# Tuning a minibinder against a Rhizobium oxidase family protein

The starting design is a 65-residue minibinder modelled on its target, a pyridoxamine 5'-phosphate oxidase family protein from an unclassified Rhizobium.

Target sequence: MSATFASIDKEDCLKLLDEIAFGNIVVRNDGPSNILPAFFVREGSKIFGLMLVASGDMQGAMDPDRWRLVANEIKGDQWYLVVISGPSQQFPVTEAFKGERAHAWRLLQERNPCWKGKKLDDVFSVSKKEVAVCFSMWLDEISGYRIESQLFQRLPDP

Starting binder: VRDVSDLPFKTLEDLLASAEREPEYFDPRDIRAVREYLDAGGDGPMSPEVMQAVVNLAASRLRRQ

A model of the two together, with the target as the first chain:
């Protein structure tokens, strides 16, 4: 039978959000949405992270009002989905936002030990056609679901 | 933080039907991927493309509560 959705409560959503380090910023557009890979970490009522934006897509990524953070995780035979929205802000590569980018990077390194002691630019080369954009998002709205159908196999995430 | 998890749909078929009623808010590629999965029976393994499409449709629908 096809998949069904069951709500999970806010406390479980927050626990899941603390367990998932990678997801997507989904940018709403008049046409197809942009889906941007993102690393993130929660600190209190705020998400900090970085997203990977193709250089040709930067104009769309500059409108934080269109962002949602979407994370999912397969745990055993259960598939979970968490969706976050709230006031968001990008931290451009300028002196004015150097502190915010440093704070976001420190949190990400704590979450991702393979980055410990490395500079953001060494991990995410700015010479590629993608740039890493640091951001924050307030946890104003959260929704979470367990996706059930599943005595049947699901493919592992790539 | 405000919990907005009330569902206007319970099954993948309901989610798809909801998206098809208001297609201007959804990526047509995500709609197509889920439709093709359900046309094939909707009970086999999901590819990563189909899983992402399900996530995208659900996220878009739920944001509009």
């Amino acid at each position: 039978m096809s998949a069904t959705f069951a709500s999970i409560d806010k406390e479980d959503c927050l626990k899941l959000l603390d367990e998932i380090a990678f997801g997507n910023i989904v940018v709403r557009n008049d046409g197809p949405s942009n889906i941007l890979p993102a690393f993130f970490v929660r600190e209190g009522s705020k998400i900090f992270g970085l997203m990977l934006v193709a250089s040709g897509d930067m104009q769309g990524a500059m409108d934080p009002d269109r962002w949602r953070l979407v994370a999912n995780e397969i745990k055993g035979d259960q598939w979970y989905l968490v969706v976050i929205s709230g006031p968001s802000q990008q931290f451009p590569v300028t002196e004015a936002f150097k502190g915010e980018r440093a704070h976001a990077w420190r949190l990400l390194q704590e979450r991702n030990p393979c980055w410990k002691g490395k500079k953001l630019d060494d991990v995410f080369s700015v010479s590629k056609k993608e740039v890493a954009v640091c951001f924050s998002m307030w946890l104003d709205e959260i929704s979470g679901y367990r996706i059930e159908s599943q005595l049947f196999q699901r493919l592992p995430d790539p | 933080v405000r919990d907005v998890s009330d569902l206007p749909f319970k099954t993948l078929e309901d989610l798809l039907a909801s998206a098809e009623r208001e297609p201007e808010y959804f990526d047509p590629r995500d709609i197509r991927a889920v439709r093709e999965y359900l046309d094939a029976g909707g009970d086999g393994p999901m590819s990563p493309e189909v899983m992402q499409a399900v996530v995208n449709l659900a996220a878009s629908r739920l944001r509009r509560q």

The binder's N-terminal tail pairs backbone to backbone with target Asp140 and Ile142. The next stretch lies against target Phe5, while the binder's third helix covers a sheet bearing target Arg68, Val70, Asn72 and Trp79.

All structures and outcomes here are computed predictions, not measurements. Each mutant is built on and compared with the baseline, the best design so far.

## 1. Asp6Glu, Asp27Asn, Arg63Val

Q: Do these substitutions help, hurt or make no difference?

A: They help predicted binding, and all three enter the baseline. Binder Arg63 sits near target Arg28 and Arg68, all positively charged. Valine still packs against both and adds target Val26, plausibly relieving repulsion. The two loop substitutions hardly reach the target, though they may contribute.

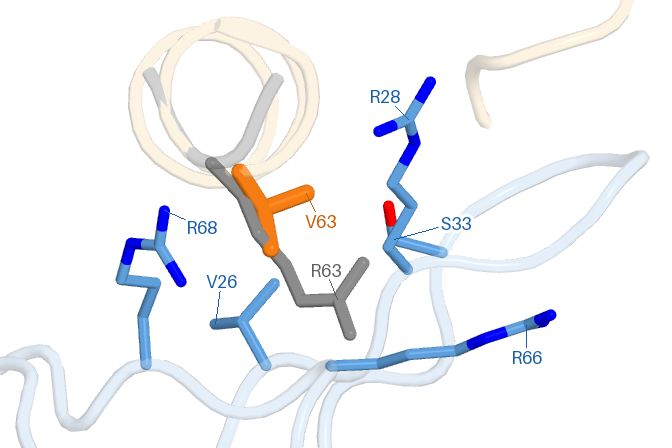
Arg63Val, with the old side chain overlaid in gray, the new one in orange, and target residues including Val26, Arg28 and Arg68 in blue. The close-ups each come from a single predicted structure, whose polar contacts are dashed; a bond that most other predictions lack is treated as absent in the text.

## 2. Phe9Tyr, Tyr25Trp, Pro45Val

Q: What happens to binding in this mutant?

A: It is predicted to fall. The new aromatics keep the same target partners, Phe5 for position 9 and Asp30 and Gly31 for position 25, while position 45 stays peripheral. These contacts offer no clear explanation.

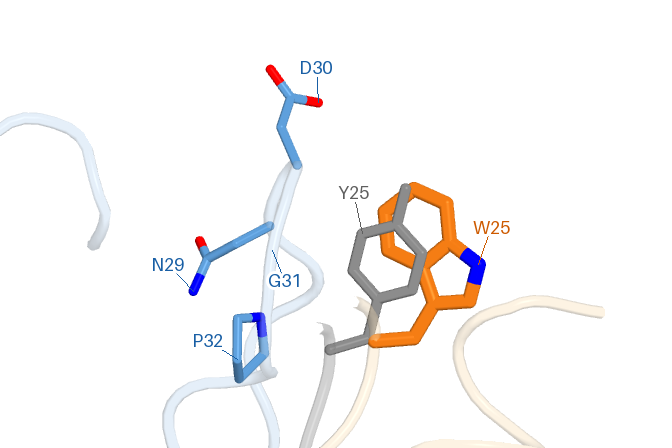
Tyr25Trp beside target Asp30 and Gly31.

## 3. Ser5Tyr, Ala59Gly, Val63Ile

Q: Is the effect on affinity enhancing, neutral or detrimental?

A: Roughly neutral in the model, so the baseline stays. Binder Tyr5 trades a hydrogen bond to target Ser7 for packing against Ser143. Glycine gives up most contact with target Val26 and Val70, while isoleucine adds Val27. Gains and losses may cancel.

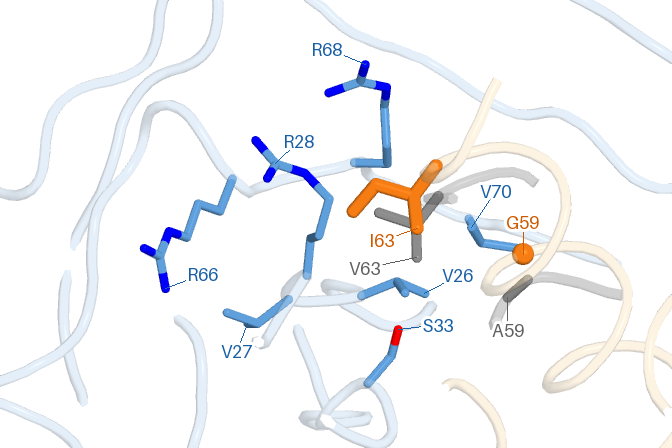
Val63Ile and Ala59Gly near target Val26, Val27 and Val70.

## 4. Arg2Phe, Val54Ile, Ala59Val

Q: Does this mutant leave binding unchanged?

A: No, predicted binding goes down. Binder Arg2 makes backbone hydrogen bonds with target Asp140 and Ile142, whereas phenylalanine finds no lasting partner. The looser tail may outweigh the helix's added packing against target Phe5 and Leu81.

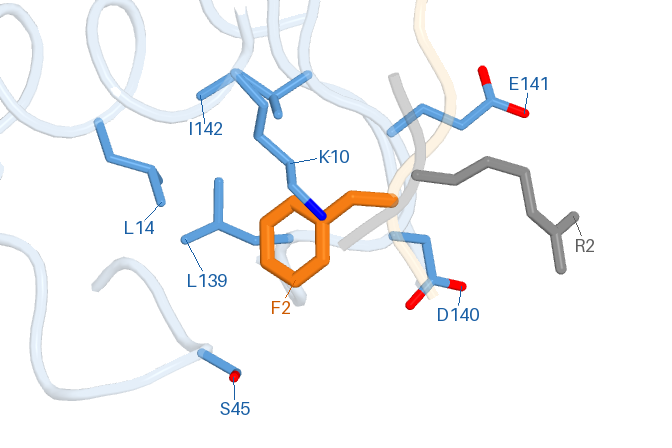
Arg2Phe with target Asp140, Glu141 and Ile142.

## 5. Asp43Asn, Val54Leu, Val55Glu

Q: Do these substitutions leave binding intact?

A: No, they severely impair modelled binding. Glutamate takes valine's place against target Asn72 and Trp79, where partly burying a charge is probably costly. Binder Leu54 adds target Phe152 and position 43 remains marginal, but the tail also loses hydrogen bonds.

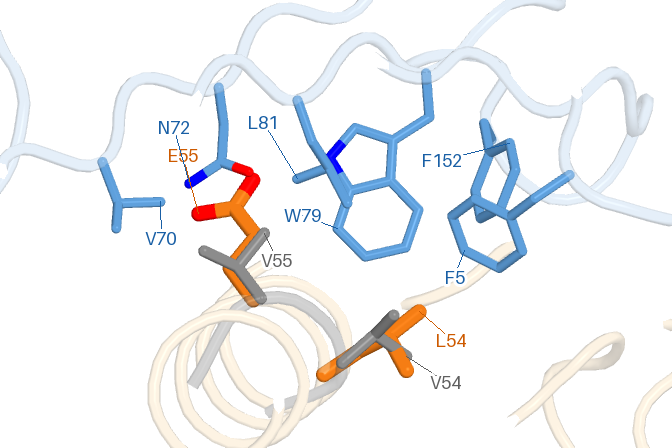
Val55Glu and Val54Leu near target Asn72, Trp79 and Phe152.

## 6. Glu6Phe, Phe26Asp

Q: Which way does affinity move?

A: Downward, the model predicts. Binder Phe6 gains a backbone hydrogen bond to target Tyr145, while neighbouring Ser5 loses its bond to target Ser7. Position 26 only grazes target Pro32 either way, so the contacts leave the drop unexplained.

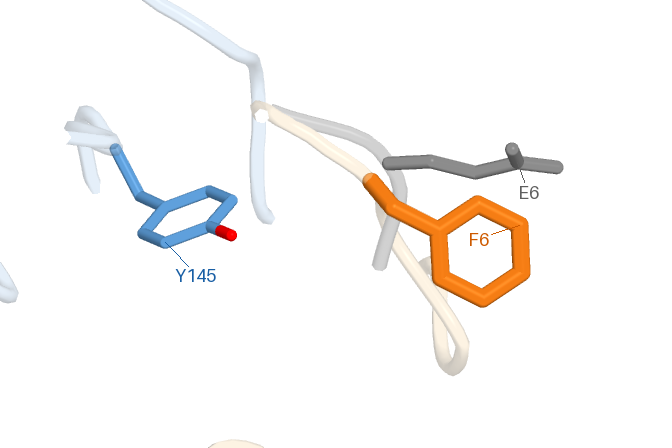
Glu6Phe beside target Tyr145.

## 7. Glu24Arg, Val55Tyr

Q: Does this pair help, hurt or do neither?

A: It helps predicted binding, and both substitutions join the baseline. Tyrosine keeps valine's contacts with target Asn72 and Trp79 and extends to Asn24, Val70 and Leu81. It also hydrogen-bonds to target Asn24 and the Val70 backbone. A ring with a polar tip seems well suited to this mixed surface. Binder position 24 stays at the fringe, making tyrosine the likelier contributor, though neither is tested alone.

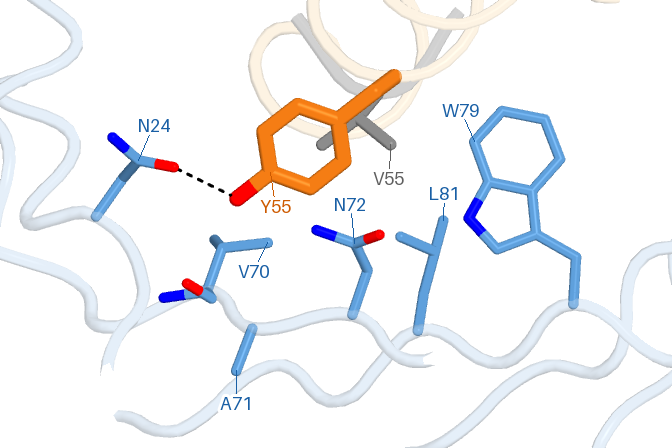
Val55Tyr among target Asn24, Val70, Asn72, Trp79 and Leu81.

## 8. Val4Pro, Tyr55Val

Q: What becomes of binding here?

A: It is expected to fall sharply. Returning to valine removes the tyrosine's hydrogen bonds and wider packing. Proline, which has no backbone NH, loses binder Val4's pairing with target Ile142. Both losses probably matter.

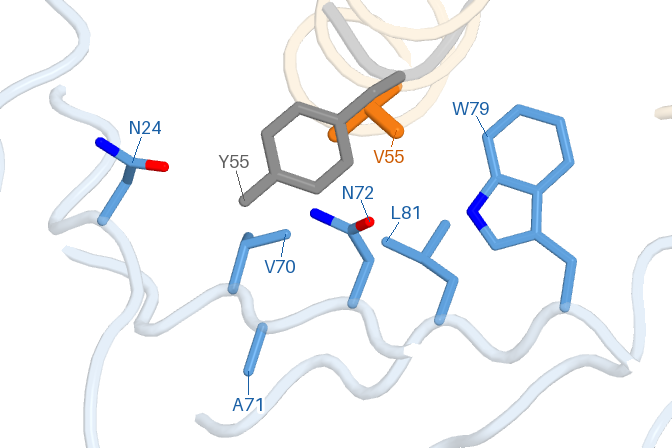
Tyr55Val with target Asn24, Val70, Asn72 and Trp79.

## 9. Val1Arg, Arg64Thr

Q: Is this pair enhancing, neutral or detrimental?

A: Detrimental to computed affinity. Binder Val1 nestles against target Lys10, Leu139 and Ile142; arginine does not settle there, and nearby tail hydrogen bonds disappear. Threonine also loses binder Arg64's bonds to target Asn29, Gly31 and Ser33, so either end could be responsible.

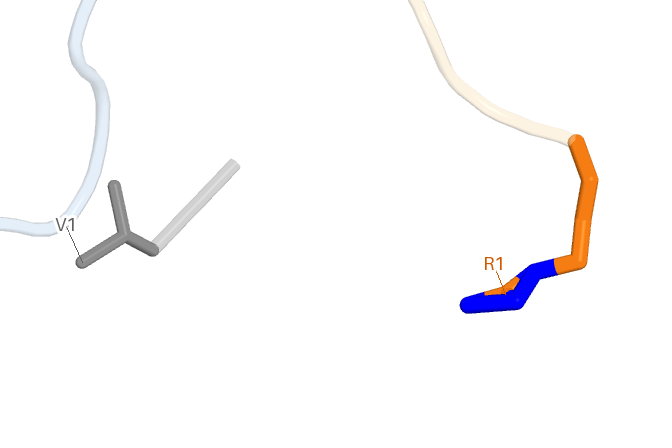
Val1Arg, with the old binder overlaid on the new pose and no target residue near enough to draw.

## 10. Ser5Asn, Met46Tyr

Q: Does binding stay the same?

A: No, it declines in the model. Tyrosine keeps methionine's contact with target Phe152 and adds a hydrogen bond to the Ala3 backbone. Asparagine loses serine's bond to target Ser7, but mutant 3 tolerates that loss, so the cause is unclear.

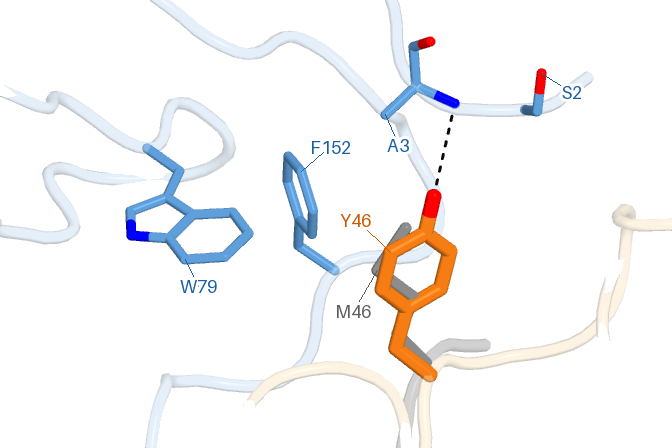
Met46Tyr near target Ala3 and Phe152.

## 11. Val1Asp, Val63Tyr

Q: Does binding come through intact?

A: No, predicted binding suffers badly. Tyrosine adds contacts with target Val27 and Arg66, but aspartate abandons binder Val1's site, and the tail loses its bonds from Arg2 to the target backbone. As with arginine, charge seems a poor fit for that largely nonpolar spot.

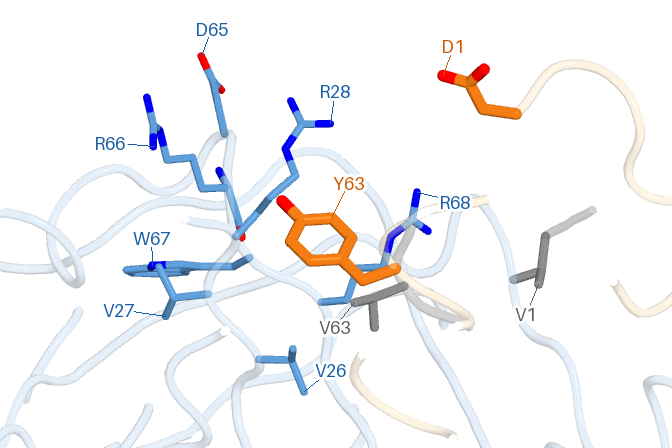
Val63Tyr and Val1Asp, with target Val26, Arg28, Arg66 and Arg68.

## 12. Val1Leu, Leu7Pro, Ser18Asp

Q: In which direction does affinity shift?

A: Predicted affinity stays about level, and the baseline is kept. Leucine retains binder Val1's packing partners and adds target Leu14 and Glu141, consistent with a hydrophobic preference. Proline keeps target Tyr145 but loses Phe5 and Ala6, and some tail hydrogen bonds go. Position 18 remains off the interface.

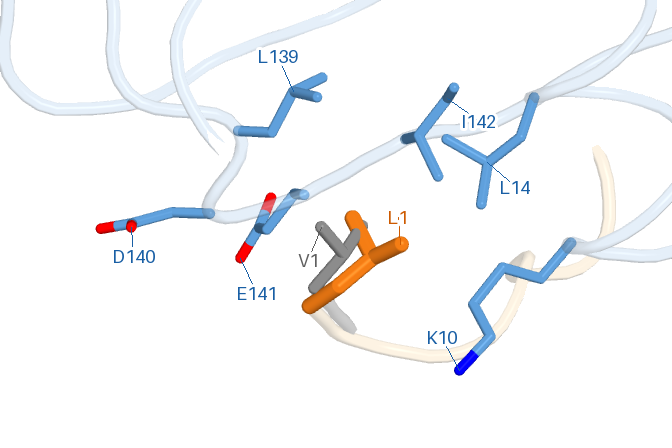
Val1Leu among target Lys10, Leu14, Leu139 and Ile142.

## 13. Thr11Pro, Gly42Ala, Tyr55Phe

Q: Is this trio helpful, harmful or neutral?

A: Very harmful to modelled binding. Phenylalanine preserves tyrosine's packing but loses the hydrogen bonds to target Asn24 and Val70, suggesting the hydroxyl matters. However, binder Val1 also loses its hold, and the two peripheral substitutions could strain their loops.

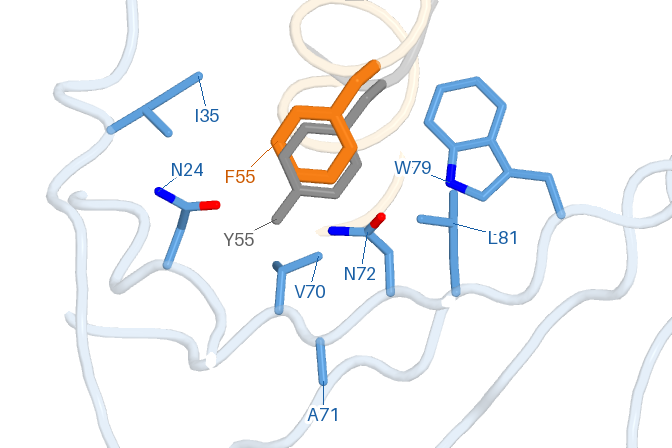
Tyr55Phe with target Asn24, Val70 and Trp79.

## 14. Leu12Ile, Leu62Val, Val63Ile

Q: How does binding respond?

A: It is predicted to weaken. Shortening binder Leu62 keeps target Val83 but loses Tyr145, one possible cause. Binder Ile12 retains its backbone bond and adds packing against target Ala3 and Phe5, while Ile63 keeps valine's partners.

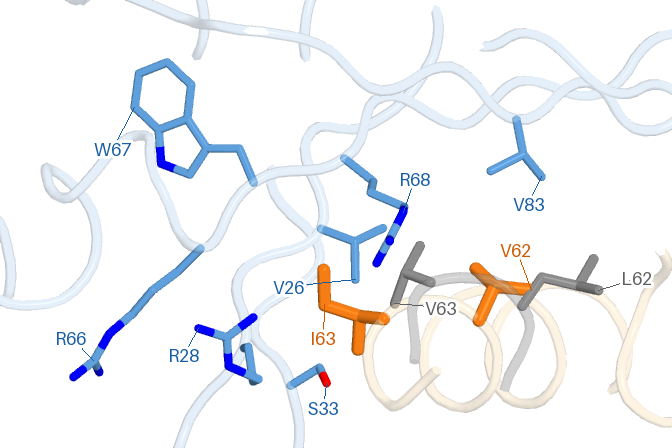
Val63Ile and Leu62Val near target Val26, Arg68 and Val83.

## 15. Phe9Asn, Leu15Ala

Q: Would you class this pair as enhancing, neutral or detrimental?

A: Strongly detrimental to predicted affinity. Binder Phe9 rests against target Phe5, which Leu15 also brushes. Asparagine hardly reaches that ring and alanine falls short, probably dismantling a hydrophobic cluster that may also support the binder's fold.

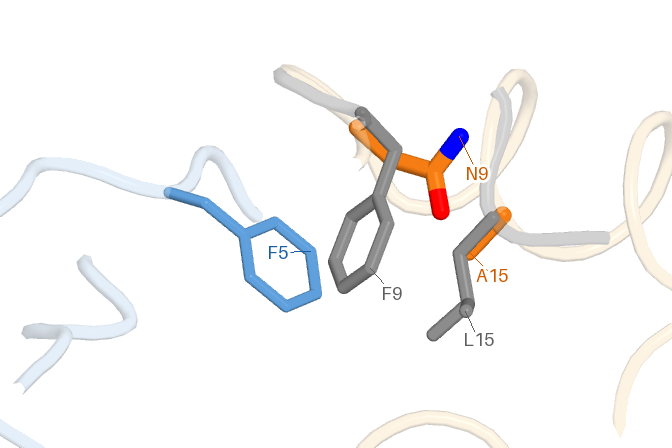
Phe9Asn and Leu15Ala around target Phe5.

## 16. Lys10Asn, Leu12Tyr

Q: Is binding unaffected?

A: No, computed binding drops. Binder position 10 keeps its backbone bond with target Phe5. Tyrosine gains packing against target Phe5, Ile147 and Leu151 but forfeits leucine's backbone bond with Ala3, possibly a poor trade.

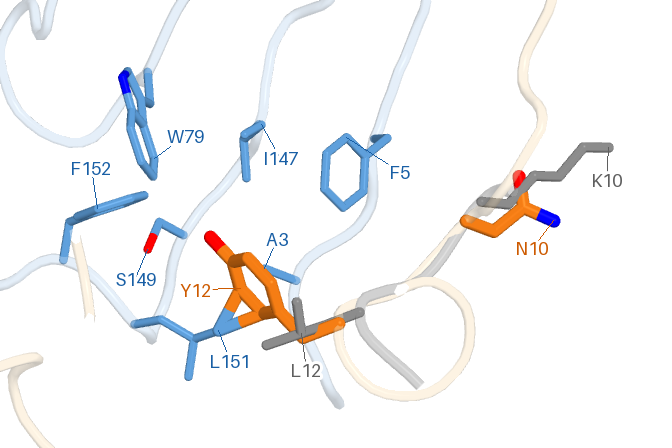
Leu12Tyr and Lys10Asn near target Ala3, Phe5, Ile147 and Leu151.

## What this target wants

The best design is mutant 7, which carries Asp6Glu, Glu24Arg, Asp27Asn, Val55Tyr and Arg63Val. It ranks far above the start, with a confidently predicted interface.

Final binder: VRDVSELPFKTLEDLLASAEREPRYFNPRDIRAVREYLDAGGDGPMSPEVMQAVYNLAASRLVRQ

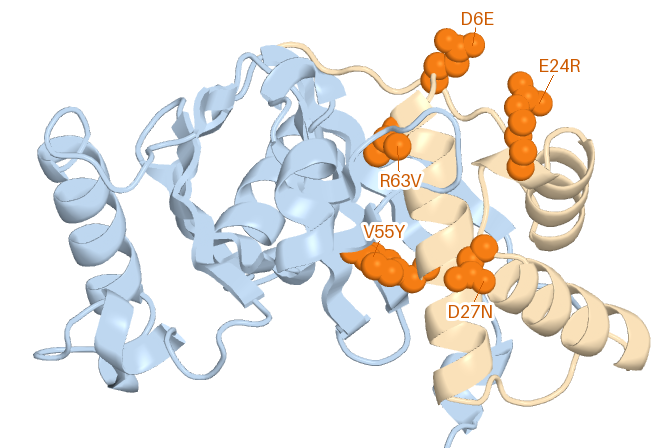
The final complex, with the target in pale blue, the binder in pale orange and the substituted side chains as orange spheres.

Because substitutions come in groups, preferences at single positions are inferences. On the binder's third helix, the predictions favor tyrosine at 55, which both packs on the sheet and hydrogen-bonds to target Asn24 and Val70. They also favor leucine at 62, an uncharged residue such as valine at 63 beside the target's arginines, and arginine at 64 to bond with the adjacent target loop.

Near the binder's N-terminus, they favor valine or leucine at 1, hydrophobic residues at 9 and 15 around target Phe5, and backbone pairing through positions 2, 4, 10 and 12. They argue against charge at 1 or 55, proline at 4, bulky tyrosine at 12, and removing the hydroxyl at 55.